# Shaping a minibinder against the fluoride channel FluC

The starting design is a helical minibinder of 90 residues. It sits against the fluoride-specific ion channel FluC from Planctomycetota, mainly through its fourth and fifth helices and the loop between them. All structures and binding outcomes here are computed predictions, not measurements.

Target sequence: MNSMNVMNSGLHWLLLACAGAVGTLLRAGCNHLSVRYLGSGFPWATLGVNVLGSFAFGAIIGLSRSRDAMPIAVEKILLVGLLGGFTTFSSFAFQSFEMLENGRPLTGIAYILGTNIATLLAIWGGLRLFGG

Starting binder: DRERIERLLERLDEHTGPHSGYLSGLAIRAAEGELEPDDVEDAFDAFADGEPPDPEELEEFYDWYLERHADMDAFEIDALARTALRRLLQ

Computed backbone of the complex, before any changes:
């Protein structure tokens, strides 16, 4: 690999990492809003970032692949980096476990089913609205 | 004491609506020895009576939250509070 290819590869990995950091910070901002304005009885921030992230994922795929709106490298930085940091499965899994194990099994089941249905509809909606 | 900790756990179940993350945060601070359990119960009583928290106390709470727990949403703060209180009962 010549020096130009190493530098381009290094820049891609740097941009991916920075995009991940930005995504994570945006999620932390949503967590802050949930603490400030929402109740503790349901994980609204995590639901919100995962649904919004799924919609954005579908929209980016639609723009990138149906409308040729961006280079594939930019698509990957946004999908893997930014939206990878913005969405969170680990928080969803922990919250689901907490509900099932600590006296809220019906809420836990509703959260598990609701998140899965809403995120699938969101990515489909993003694809349909932006995929032409 | 043990009776007070058990009461805090019961009070957390009663307050899960908007702004309940503030109460969960106070419970964590009580469990960590930063606040007295009786002062936290007074806050729960004021909240139950519909009294909004003092703006200065809210800003102190948000500073505490951002410094230590910014990775958590309101539900996770509540879960941490319950875990911390249950450990004191062991």
């Amino acid at each position: 690999m010549n020096s130009m290819n190493v530098m381009n590869s290094g820049l891609h990995w740097l941009l991916l990492a920075c995009a991940g950091a930005v995504g994570t910070l945006l999620r932390a901002g949503c967590n802050h809003l949930s603490v400030r304005y929402l109740g503790s009885g349901f994980p609204w921030a995590t639901l919100g970032v995962n649904v919004l992230g799924s919609f954005a994922f579908g929209a980016i795929i639609g723009l990138s692949r149906s409308r040729d709106a961006m280079p594939i490298a930019v698509e990957k930085i946004l999908l893997v980096g930014l939206l990878g940091g913005f969405t969170t499965f680990s928080s969803f899994a922990f919250q689901s476990f907490e509900m099932l194990e600590n006296g809220r099994p019906l809420t836990g089941i509703a959260y598990i089913l609701g998140t899965n249905i809403a995120t699938l509809l969101a990515i489909w909606g993003g694809l349909r609205l932006f995929g032409g | 004491d043990r009776e007070r900790i058990e009461r805090l756990l019961e009070r957390l179940d009663e307050h899960t609506g908007p702004h309940s993350g503030y109460l969960s945060g106070l419970a964590i601070r009580a469990a960590e020895g930063e606040l007295e359990p009786d002062d936290v119960e007074d806050a729960f009583d004021a909240f139950a009576d519909g009294e909004p928290p003092d703006p200065e106390e809210l800003e102190e709470f948000y500073d505490w939250y951002l410094e230590r727990h910014a990775d958590m949403d309101a539900f996770e703060i509540d879960a941490l509070a319950r875990t911390a209180l249950r450990r004191l009962l062991q």

The binder's fourth helix lies along target His32, Val35 and Arg36, and its fifth reaches target Phe94, Gln95 and Glu98. Binder Thr16 and Ser20 hydrogen-bond to a target loop at Ser40. Each mutant is built on and compared with the current lead, initially this design. Mutated residues always belong to the binder.

## 1. Glu76 to Ile

Glu76 rests against target Phe94 and Gln95. Is Ile predicted to leave binding intact?

No, it impairs predicted binding, and no reliable pose emerges. A branched hydrocarbon may be a poor neighbour for the polar amide of target Gln95.

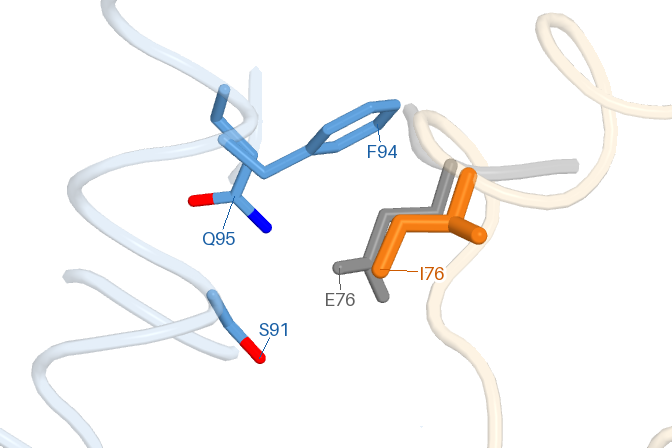
Glu76 to Ile beside target Ser91, Phe94 and Gln95, with the old side chain gray, the new one orange and the target blue. The close-ups each come from a single predicted structure, whose polar contacts are dashed; the text counts only contacts that most of the models share.

## 2. Ser20 to Asn, Tyr62 to Lys

Ser20 hydrogen-bonds to target Ser40, and Tyr62 lies against target His32 and Arg36. Is this pair deleterious to predicted binding?

Yes, severely, and the binder's placement becomes uncertain. Lys may be repelled by target Arg36, or Asn may fit poorly where Ser bonded.

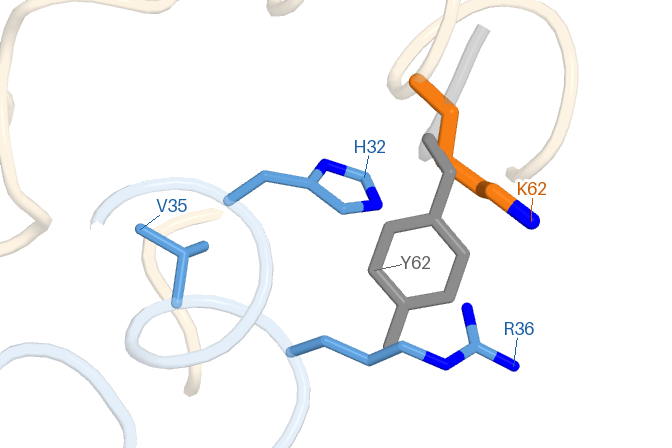
Tyr62 to Lys with target His32, Val35 and Arg36.

## 3. Ala70 to Leu, Phe75 to Asp

Ala70 grazes target Ala28 and Asn31, while Phe75 nestles among target Phe42, Pro43, Gln95, Glu98, Met99 and Arg104. Do these mutations tighten or loosen the modelled complex?

They loosen it greatly, leaving no dependable pose. Burying a charge in that partly hydrophobic pocket is probably costly, though Leu70 may contribute.

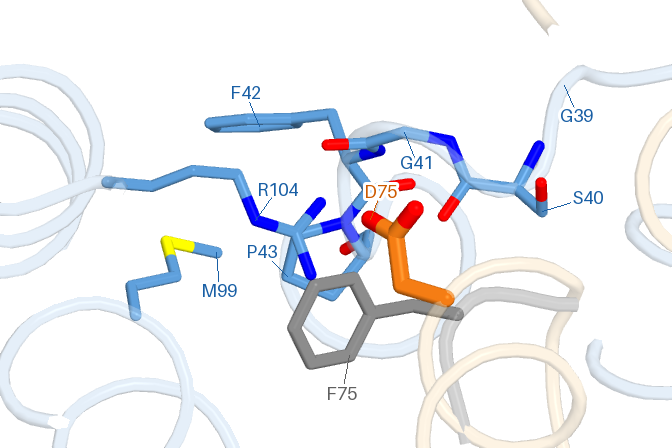
Phe75 to Asp, overlaid on the earlier pose, with target Phe42, Pro43, Met99 and Arg104.

## 4. Asp73 to Leu, Glu76 to Tyr

Asp73 touches target Asn31 and hydrogen-bonds to target Thr46 and Gln95; Glu76 meets target Phe94 and Gln95. With Leu and Tyr here, would the modelled binder hold more firmly?

No, far less firmly, and it finds no convincing position. Leu cannot make Asp's side-chain hydrogen bonds, and Tyr may crowd the site.

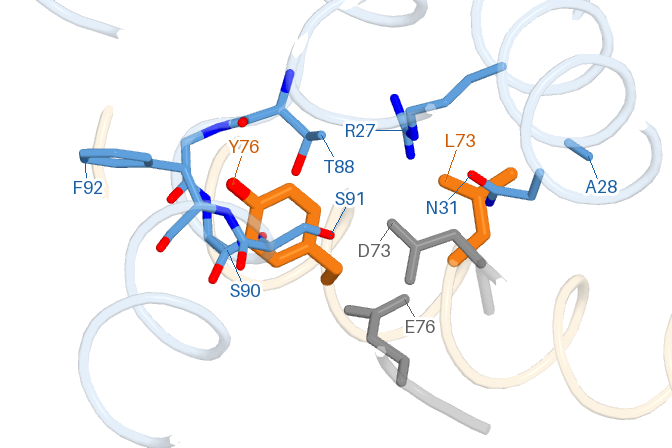
Asp73 to Leu and Glu76 to Tyr, overlaid on the earlier pose, near target Arg27, Asn31 and Ser91.

## 5. Tyr65 to Phe, Ile77 to Val

Tyr65 leans on target His32 and Val35, and Ile77 brushes that same valine. Does this pair reduce predicted binding?

No, it stays about level. Phe65 keeps target Val35 but loses His32, and Val77 remains peripheral. Binder Asp73 exchanges some target partners, and Ala79 leaves target Glu98. The tyrosine hydroxyl appears dispensable.

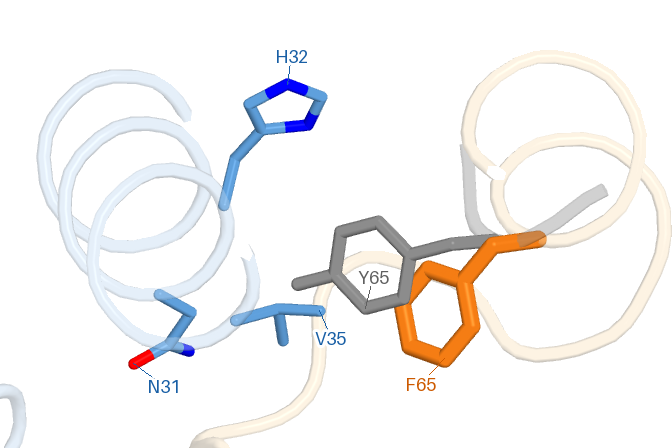
Tyr65 to Phe with target Asn31, His32 and Val35.

## 6. Phe75 to Val

Phe75 fills the pocket around target Phe42, Pro43 and Met99. True or false: the Val mutant is predicted to outperform the current lead.

False, it falls far behind in the model, with no trustworthy pose. Hydrophobicity alone seems insufficient: Val probably cannot span the pocket as the ring does.

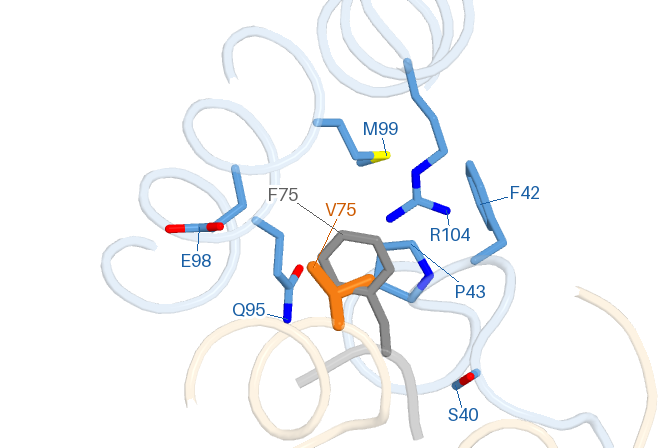
Phe75 to Val among target Phe42, Pro43, Gln95, Glu98, Met99 and Arg104.

## 7. Leu66 to Met, Ala79 to Tyr

Leu66 touches target His32, and Ala79 touches target Glu98. Do these larger replacements leave predicted binding intact?

Yes, essentially untouched. Met66 keeps its contact and Tyr79 adds target Phe94, but binder Thr16 and Asp73 lose hydrogen bonds to target Ser40 and Gln95, respectively, while Asp73 gains one to the backbone of target Thr46. Gains and losses may cancel, and the starting design stays.

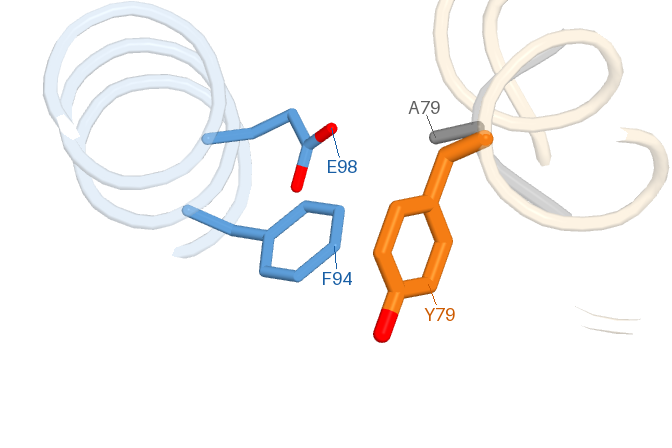
Ala79 to Tyr with target Phe94 and Glu98.

## 8. Tyr65 to His

Tyr65 contacts target His32 and Val35 without hydrogen-bonding to either. Is His deleterious to predicted binding?

No, it is strongly advantageous, and this mutant becomes the current lead. His65 keeps both contacts, adds target Asn31 and hydrogen-bonds to target His32. The backbone of binder Ala70 also bonds to target Asn31. A smaller ring with polar nitrogens probably seats the helix better, offering a bond that Phe cannot.

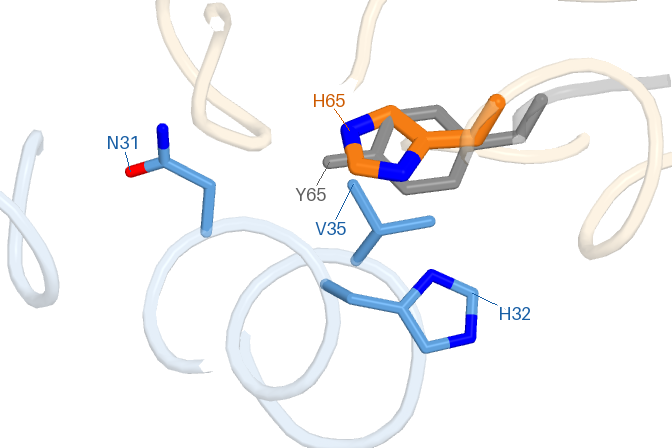
Tyr65 to His with target Asn31, His32 and Val35.

## 9. His65 to Thr, Phe75 to Thr

His65 bonds to target His32, and Phe75 occupies the pocket by target Phe42 and Met99. Do two threonines tighten or loosen the modelled complex?

They loosen it sharply, and the pose is unresolved. Thr resembles Val in size, so position 75 could explain this alone, leaving the effect of Thr65 unknown.

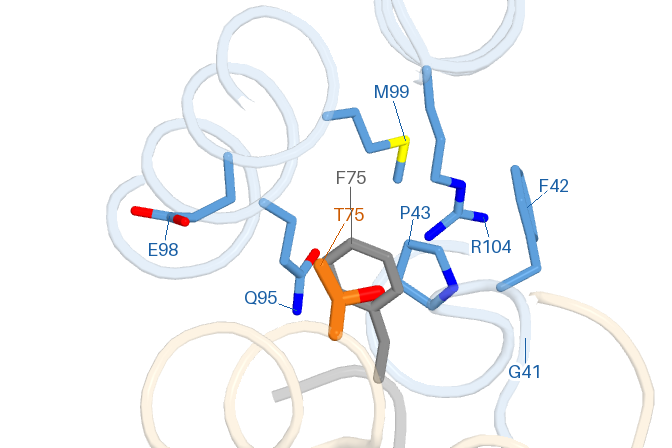
Phe75 to Thr among target Phe42, Pro43, Gln95, Glu98 and Met99.

## 10. Met72 to Lys, Asp78 to Asn

Met72 skims target Asn31, and Asp78 rests on target Ser40. With Lys and Asn here, would the modelled binder hold more firmly?

Yes, more firmly, and both mutations join the current lead. Lys72 lightly touches target Asn31 and Val35, Asn78 stays on target Ser40, and binder Glu76 gains a hydrogen bond to target Gln95. Reducing the net negative charge of this acidic stretch may help, but neither mutation can be credited separately.

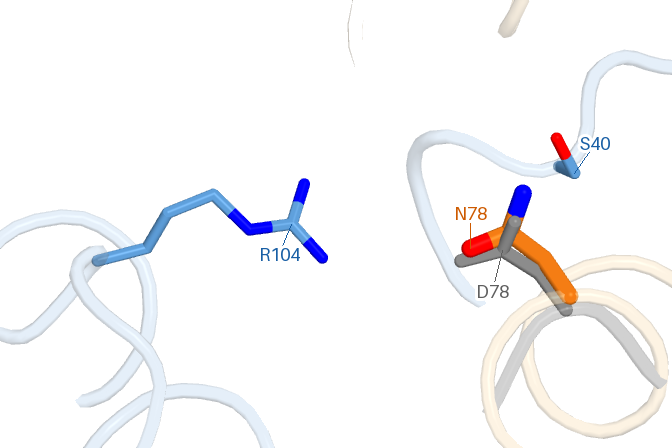
Asp78 to Asn with target Ser40 and Arg104.

## 11. Asp71 to Asn, Ala74 to Phe

Asp71 bonds through its backbone to target Asn31. Ala74 does likewise to target Ser34, and tucks against target Val35 and Ser40. Does this pair reduce predicted binding?

Yes, greatly. Asn71 keeps its bond, but Phe74 loses target Ser34 and reaches target Gly39. Binder Thr16 and Ser20 lose hydrogen bonds to the target's Ser40 loop, suggesting that the bulky ring wedges it away.

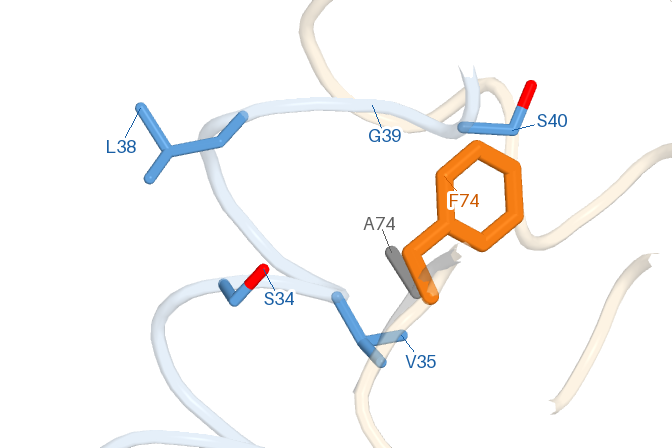
Ala74 to Phe with target Ser34, Val35, Leu38, Gly39 and Ser40.

## 12. Asp73 to Asn

Asp73 now touches target Asn31 and Pro43 and bonds to target Thr46 and Gln95. True or false: the Asn mutant is predicted to outperform the current lead.

False, it underperforms in the model. Asn73 keeps the bond to target Thr46 but loses that to Gln95, and binder His65 slips off target Asn31. The site seems to prefer a carboxylate, whose two oxygens both accept hydrogen bonds.

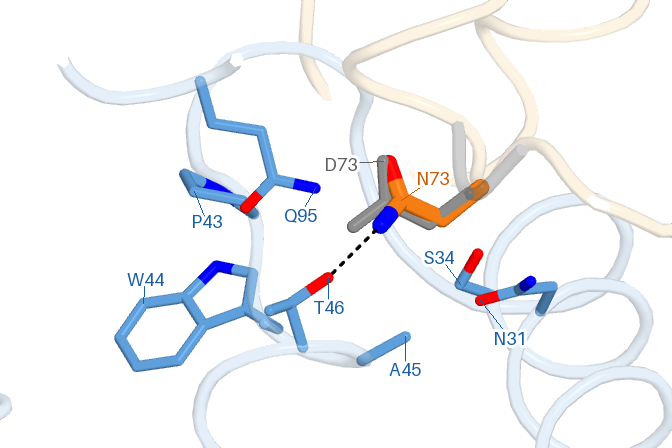
Asp73 to Asn with target Asn31, Pro43, Ala45, Thr46 and Gln95.

## 13. His19 to Arg, Asp73 to Val

His19 bonds to the backbone of target Arg36, and Asp73 to target Thr46 and Gln95. Do these mutations leave predicted binding intact?

No, they impair it badly, and the model cannot place the binder with confidence. Val removes the carboxylate's bonds, as Leu did, and Arg19 may add repulsion from target Arg36.

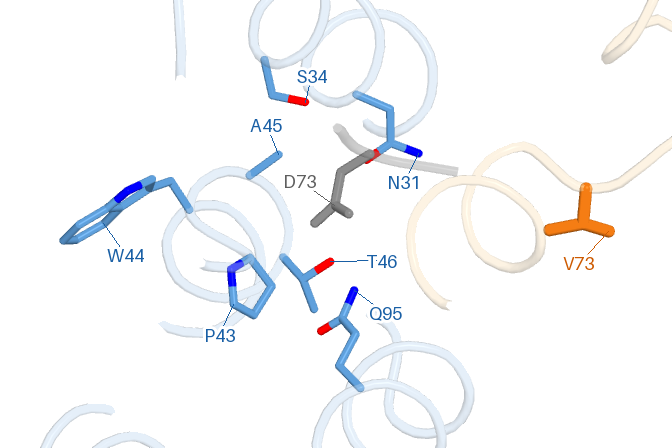
Asp73 to Val, overlaid on the earlier pose, with target Asn31, Pro43, Thr46 and Gln95.

## 14. His15 to Trp, Phe61 to Tyr

His15 lies at the fringe of target Ser40, and Phe61 sits on target Val35. Is this pair deleterious to predicted binding?

Yes, it is. Both replacements keep those contacts, but binder Thr16 and His19 lose hydrogen bonds to the backbone of target Gly41 and Arg36. Added bulk may shift the binder's loop, though the contacts do not settle the cause.

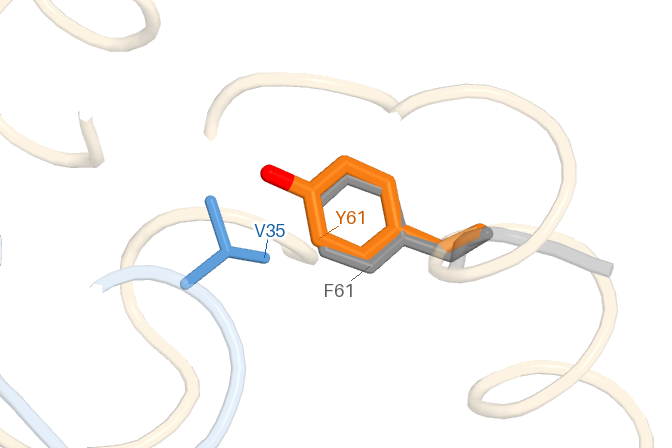
Phe61 to Tyr with target Val35.

## 15. Asp13 to Glu

Asp13, in the first helix, has no lasting contact with the target. Does Glu tighten or loosen the modelled complex?

Neither; it is about the same, and the current lead stays. Glu13 also remains clear of the target, although binder Thr16 gains contact with target Ser40. Keeping the same charge away from the interface probably changes little.

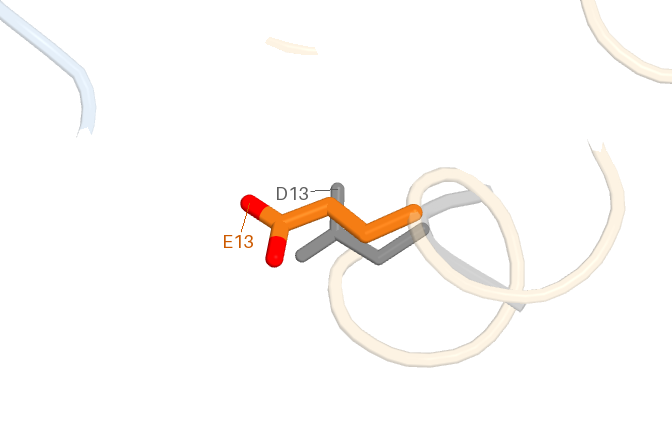
Asp13 to Glu, with no target residue close enough to draw.

## 16. Gly21 to Ala, Phe47 to Val

Neither Gly21 nor Phe47 steadily touches the target. With Ala and Val here, would the modelled binder hold more firmly?

Yes, more firmly, and both are kept. Ala21 meets target Val35, while Val47 stays out of contact. Ala may fill a small gap and steady its helix, but Val47 could act through the fold. Binder Thr16 and His19 lose the same bonds as in mutant 14, so those losses alone probably do not explain that setback.

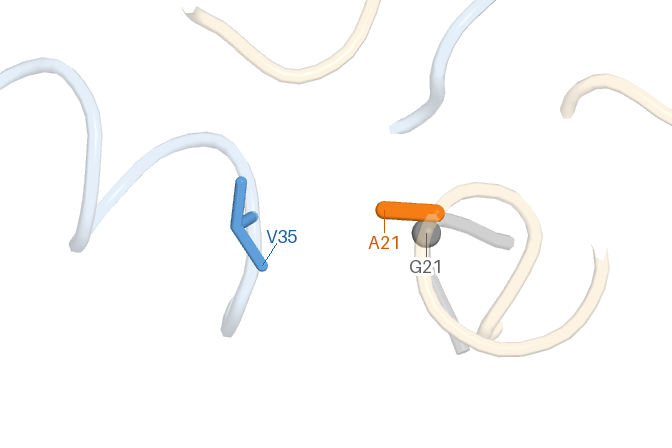
Gly21 to Ala with target Val35.

## What FluC wants from a binder

The best design carries Gly21 to Ala, Phe47 to Val, Tyr65 to His, Met72 to Lys and Asp78 to Asn. Its modelled interface is confident, and its predicted binding is far better than at the start.

Final binder: DRERIERLLERLDEHTGPHSAYLSGLAIRAAEGELEPDDVEDAFDAVADGEPPDPEELEEFYDWHLERHADKDAFEINALARTALRRLLQ

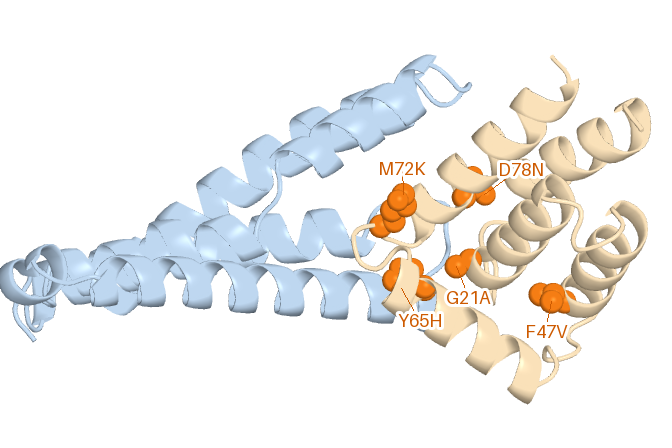
The final complex, with the target pale blue, the binder pale orange and the changed side chains as orange spheres.

The predictions favor a large aromatic ring at binder position 75, filling the pocket by target Phe42, Pro43 and Met99. At 65 they favor His, which packs and hydrogen-bonds at target His32. Asp73 suits target Thr46 and Gln95, and Glu76 is preferred to Ile beside target Gln95. Binder Ala21, Phe61, Tyr62 and Ala74 gather around target Val35, while Thr16 and Ser20 hold the target's Ser40 loop.

The predictions disfavor small side chains at 75 and replacing the carboxylate at 73. Bulk at 74 and positive charge near target Arg36 also look risky, though both were tried only alongside other mutations.